Mutating an antibody Fv against the sulfur carrier protein ThiS

The target was ThiS from Methylophaga: MTSNQQQIQFNGEPLSIDQTQTVSAFLESQAVGGRFIVVINDEVVPKSNWDQHAIQAGDQIEIMSPISGG

The starting Fv, with VH and VL each numbered sequentially, was: VH: QVQLQQSGPRLVRPSQTLSLTCAISGDSVSNRLHDWSWIRQSPSRGLEWLGRTYLRSSWKNDYAVSVKSRITVNPDTSRNQFTLQLNSVTPEDTALYYCARLDGFILAFDIWGQGTLVTVSS VL: QSALTQPASVSGSPGQSITISCTGTSSDVRYLNVISWYQQHPDKAPKVLLYEVSKRPSGVSSRFSGSKSGNTASLTISGLQAEDQADYHCSSMASTTQYVFGGGTKLTVL

Predicted complex (target, then binder):
Amino acid sequence: MTSNQQQIQFNGEPLSIDQTQTVSAFLESQAVGGRFIVVINDEVVPKSNWDQHAIQAGDQIEIMSPISGG
Amino acid sequence: QVQLQQSGPRLVRPSQTLSLTCAISGDSVSNRLHDWSWIRQSPSRGLEWLGRTYLRSSWKNDYAVSVKSRITVNPDTSRNQFTLQLNSVTPEDTALYYCARLDGFILAFDIWGQGTLVTVSS
Amino acid sequence: QSALTQPASVSGSPGQSITISCTGTSSDVRYLNVISWYQQHPDKAPKVLLYEVSKRPSGVSSRFSGSKSGNTASLTISGLQAEDQADYHCSSMASTTQYVFGGGTKLTVL
């Protein structure tokens, strides 16, 4: 079986995604909303780079948002 | 209001360690959305980023290549502050030292301490 | 590491527009879209004027605008006023773990 999928970690959980997916496309596919920053392999990826930043196999992707609550 | 308040000695002898503290109010040093930096300013070098401490999956540090053999930046979560230690100082380390917050959303230094002029001389 | 290059000084008369450049090499401006600008009056800490090339924080006048072309970012101050006399610094990520500042520009309002 041949696939154009790659394995990444999203918020600590394994996930298969298309090999050529950008950060922007990934965020849209996961319906990520609200105010957040994107951290890949412990480093911030600037929002201005999301459209051109290609996700790589084995990337550890985390969405960080302000903690709300009381 | 987020504020950064600096403290530490203003005169340091050559070969000793320069130590400064930056106390944080209105935010947490453990806030994963922000990084905590030291930046210095001198007439000959302008503003010079020295290093940072920040929390991701664990505590991390990054240091400017020019000082990385001599610098340590540490968080102190119990006191909500972070520190600079610069070892083996020379008169070239004489500068106005700032602590600053890097806001993770804008990736710019949006909150600065008041500055501490540190003189390195005999 | 490489520094961002700024002119040492610029001058202008009240009401004019002036532009301050900030130039790096391609390896020094990999994250040029993360250029920020700071204003610093004498004896004060720097204050952020612009981030992400052209975005203004709340409270910053629309007289301050930013742009980039190639490896050069620019800060433009329109309607120059006496209180704009200050030092101006650019900054960028040189990498995901390194930050750099330009050498600074002294603006004199004539």

All structures and binding effects described here were computed rather than measured.

The first step changed L to F at VH position 33 and F to M at VH position 105. The leucine had rested on target I37, M64, S65 and P66, and the phenylalanine on target R35, F36, I37 and P66. The pair underperformed in silico, so the starting design remained the baseline. No reliable pose emerged to explain why.

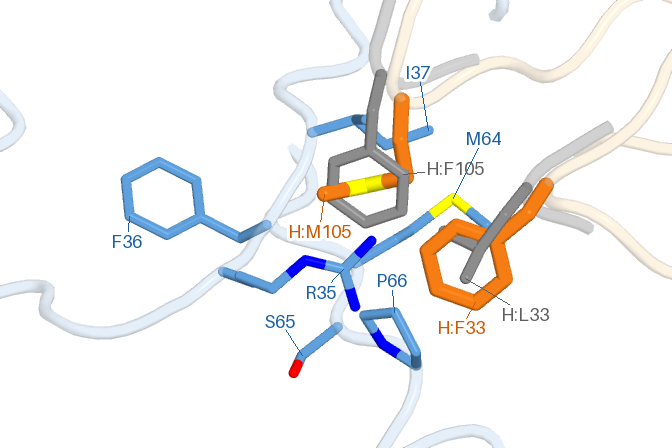
VH L33 to F and F105 to M near target R35, F36, I37 and P66, with old side chains gray, new ones orange and target residues blue. In every panel, a dashed line is a polar contact in that particular model; the text counts only contacts that most of the models share.

Next came R to I at VH position 56 and K to R at VH position 60. Both old residues touched target D42, and the arginine also hydrogen bonded to its backbone and contacted target V39 and M64. The predicted effect was negative. The variant could not be placed with confidence, and neither mutation could be singled out.

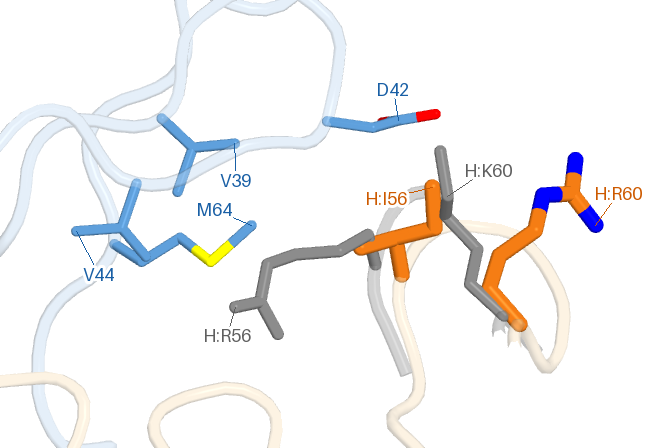
VH R56 to I and K60 to R, laid onto the earlier pose, near target V39, D42 and M64.

Step three changed G to L at VH position 104 in CDR-H3, where glycine only grazed target I37 and V44. This outperformed the baseline in silico and was carried forward. Leucine packed against both residues, probably filling a hydrophobic space that glycine left open. That apparently outweighed the contacts lost between VH L33 and target I37, VH R56 and target V39, and VH L107 and target V44.

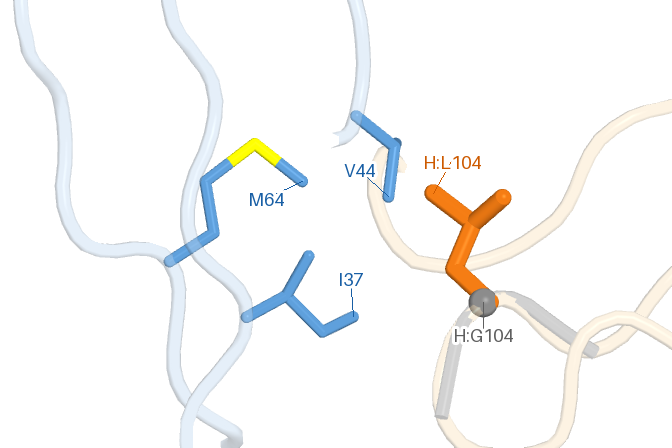
VH G104 to L beside target I37, V44 and M64.

Step four combined R to H at VH position 56, which held target D42, with L to W at VH position 104, which covered target I37 and V44. The predicted effect was strongly negative, and the pose was uncertain. Tryptophan may have been too bulky, or histidine too short to reach the target backbone.

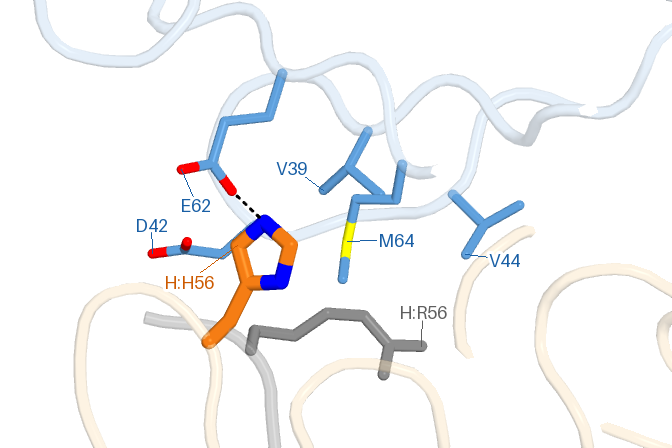
VH R56 to H near target V39, D42 and V44.

Then L went to R at VH position 33, the CDR-H1 leucine lying against target M64, S65 and P66. This single mutation underperformed by a wide margin in silico. Arginine only brushed M64 and P66, suggesting that a flexible, charged side chain was a poor match for this largely nonpolar patch.

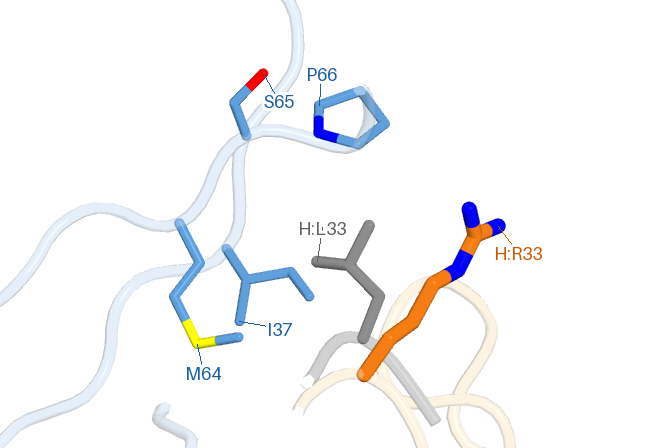
VH L33 to R beside target M64, S65 and P66.

Step six paired L to F at VH position 33, over that same patch, with S to P at VH position 57, where serine hydrogen bonded to target D42. The predicted effect was negative. Phenylalanine kept the leucine's contacts and added target I37, but proline made no lasting contact, and VH R56 lost its bond to the D42 backbone. Proline has neither a hydroxyl nor a backbone NH to donate, a plausible cause, although the phenylalanine may also have contributed.

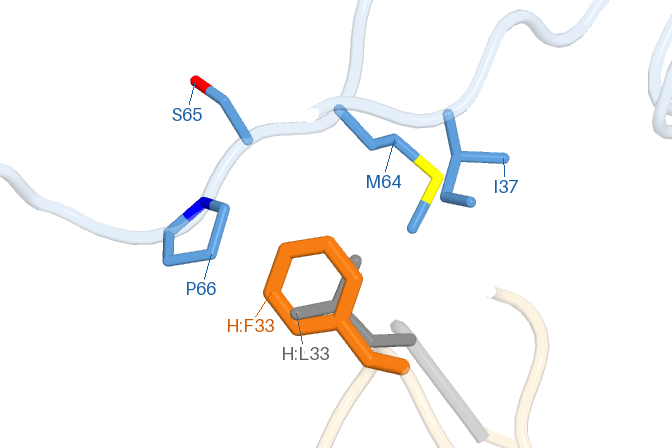
VH L33 to F beside target I37, M64, S65 and P66.

In step seven, R became G at VH position 32 and Y became A at VH position 54. The arginine had formed a salt bridge with target E62 and leaned on target M64, while the tyrosine skimmed target D42. The variant underperformed in silico. Glycine retained only a faint touch on M64, alanine had no stable contact, and a salt bridge between VH K60 and D42 disappeared. Losing these charge pairs probably cost more than VH L33 gained by reaching target I37 again.

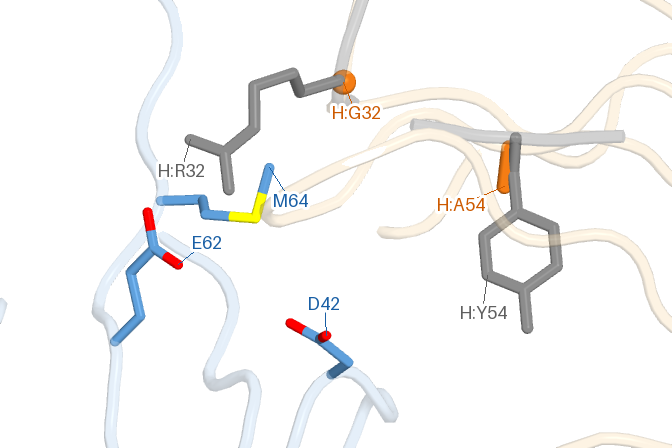
VH R32 to G and Y54 to A with target D42, E62 and M64.

Step eight changed L to D at VH position 107, which sat against target P46. The predicted effect was negative. Aspartate hardly reached the proline, and VH S57 lost a backbone hydrogen bond with target D42, although VL N33 gained one with target S48. A carboxylate was likely a poor substitute for leucine against a nonpolar ring.

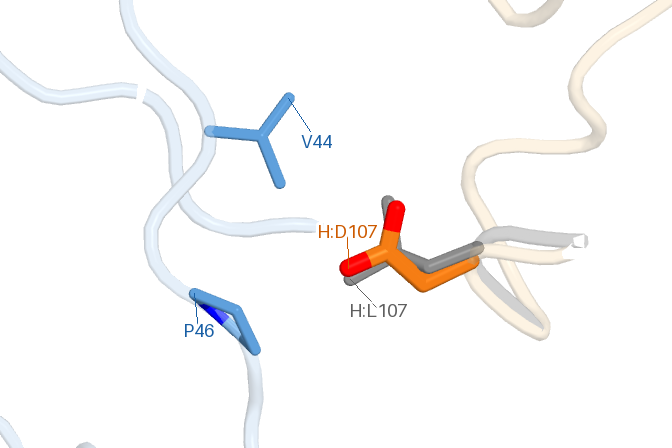
VH L107 to D near target V44 and P46.

Step nine took Y to M at VH position 54, on the fringe of target D42, and V to T at VL position 34, against target P46. Together they outperformed the baseline in silico, and both were kept. Methionine had no persistent target contact, and threonine, similar in shape to valine, still packed against P46. The contacts did not explain the gain or show which mutation supplied it.

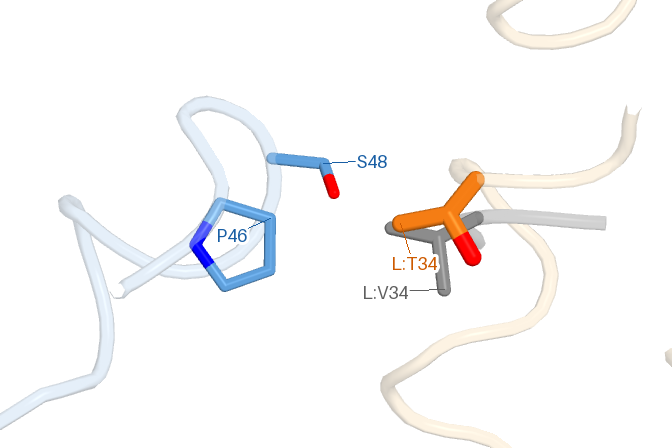
VL V34 to T beside target P46 and S48.

The following step changed R to Y at VH position 56 and R to H at VL position 30. The VH arginine had bonded to the backbone of target D42, and the VL arginine had lightly touched target S48 and N49. A large negative effect was predicted. Without a trustworthy pose, disruption around D42 was only a possible explanation.

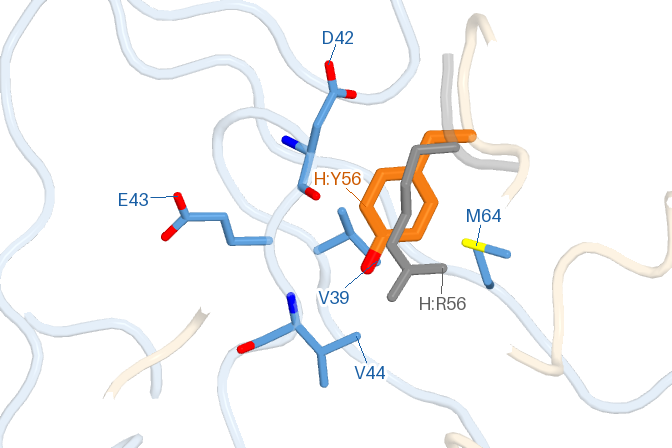
VH R56 to Y near target V39, D42 and E43.

Step eleven made two conservative mutations, I to L at VL position 35 and T to S at VL position 96. The isoleucine had no regular target contact, whereas the threonine packed against target E43 and hydrogen bonded to it. The predicted effect was positive, and this became the baseline. Serine preserved both interactions, consistent with its retained hydroxyl, and leucine stayed out of the interface, so the source of the improvement was unclear.

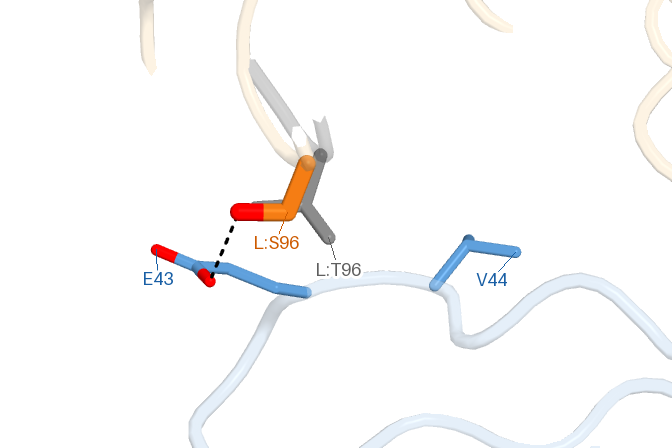
VL T96 to S beside target E43 and V44.

Step twelve tried R to H at VL position 30, at the edge of target S48 and N49, with M to K at VL position 93, which rested on target P46. It underperformed badly in silico. Histidine gained a backbone hydrogen bond with N49, but lysine made no steady contact. Losing nonpolar cover on P46 may have hurt, though the histidine was never tested alone.

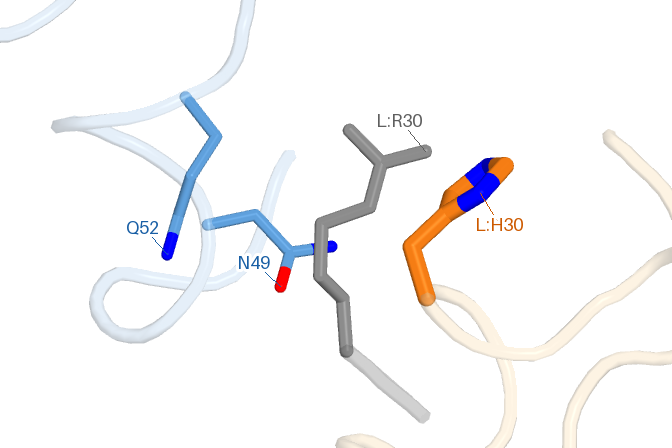
VL R30 to H near target N49 and Q52.

Next were F to W at VH position 105 and N to T at VL position 33. The phenylalanine lay across target R35, F36, I37 and P66, and the asparagine against target S48. The predicted effect was strongly negative. Yet both replacements kept those contacts, with tryptophan adding a backbone hydrogen bond with R35 and threonine a hydrogen bond to S48. The larger ring may have strained the fit, but the contacts themselves offered no explanation.

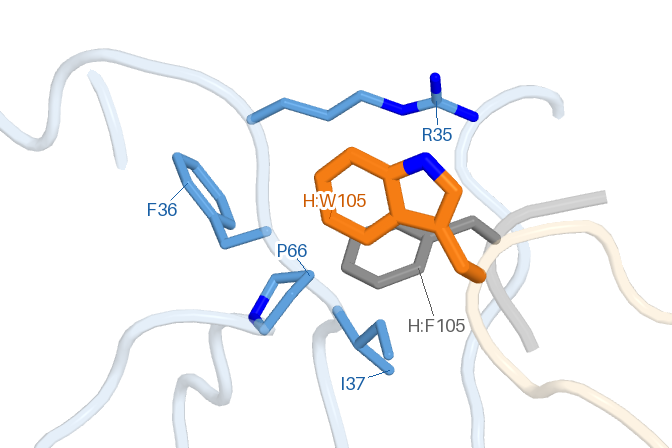
VH F105 to W beside target R35, F36, I37 and P66.

Step fourteen changed R to L at VH position 56 and M to Y at VL position 93, partners of target D42 and P46 respectively. In silico, the pair greatly underperformed the baseline. Leucine touched target V39 and D42 without the backbone hydrogen bond, and tyrosine stayed on P46. Elsewhere, VH L33 regained target I37 while VH F105 lost target P66. The missing hydrogen bond was one plausible cause, and tyrosine's bulk another.

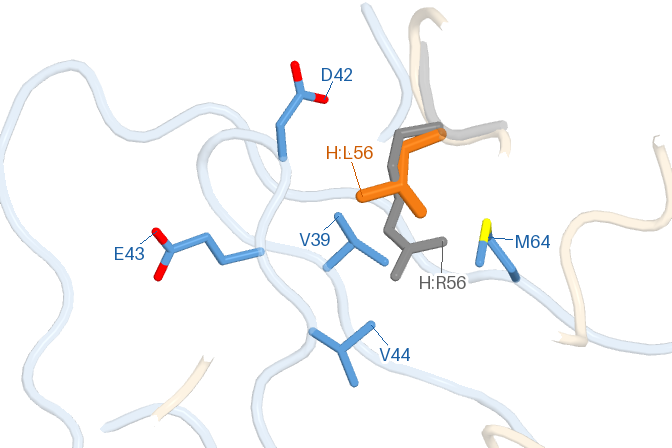
VH R56 to L near target V39, D42 and V44.

Step fifteen changed N to G at VL position 33, which packed against target S48. The predicted effect was about neutral, and the baseline stood. Glycine scarcely met S48, suggesting that the asparagine's packing contributed little.

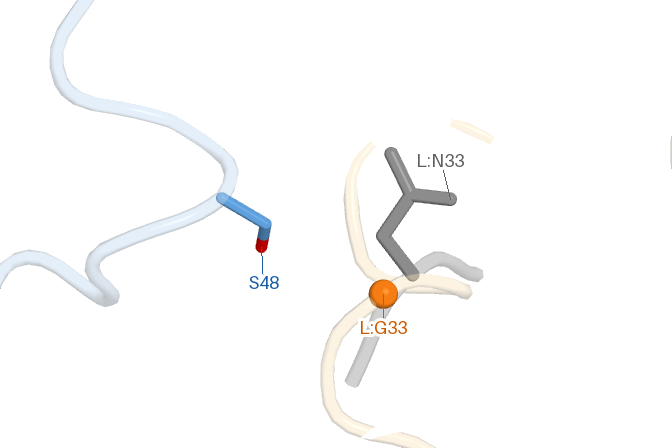
VL N33 to G beside target S48.

The best design overall came from step eleven: VH: QVQLQQSGPRLVRPSQTLSLTCAISGDSVSNRLHDWSWIRQSPSRGLEWLGRTMLRSSWKNDYAVSVKSRITVNPDTSRNQFTLQLNSVTPEDTALYYCARLDLFILAFDIWGQGTLVTVSS VL: QSALTQPASVSGSPGQSITISCTGTSSDVRYLNTLSWYQQHPDKAPKVLLYEVSKRPSGVSSRFSGSKSGNTASLTISGLQAEDQADYHCSSMASSTQYVFGGGTKLTVL

It carried M54 and L104 in VH and T34, L35 and S96 in VL. It far outperformed the starting Fv in silico and had a confidently modelled interface.

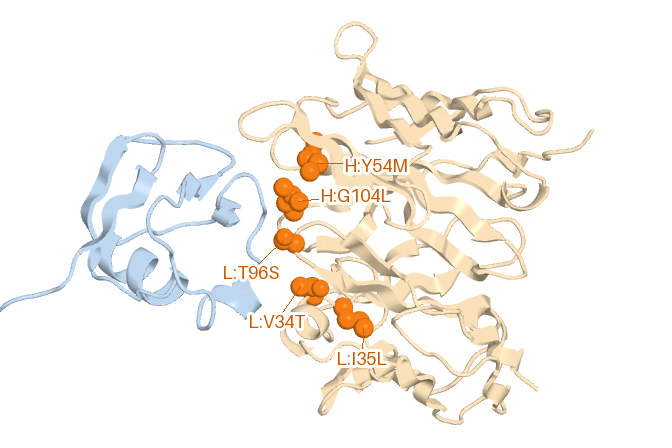
The final complex, with the target pale blue, the binder pale orange and the mutated side chains as orange spheres.

Taken together, the predictions favored nonpolar side chains on the target's nonpolar surfaces. Single mutations supported leucine at VH 104 against target I37 and V44, at VH 33 against target M64 through P66, and at VH 107 against target P46. VH F105 extended the packing over target R35 through I37, while VL T34 and M93 also met P46.

For the target's acidic residues, the predictions favored charged or hydrogen bonding partners: VH R32 for E62, VH R56, S57 and K60 for D42, and a small hydroxyl side chain at VL 96 for E43. Every variant that replaced VH R56 underperformed, although each carried a second mutation. The clearest things to avoid were arginine at VH 33 and aspartate at VH 107. Paired mutations also cast doubt on tryptophan at VH 104 or 105, proline at VH 57 and replacing VL M93, and added hydrogen bonds were no guarantee of better predicted binding.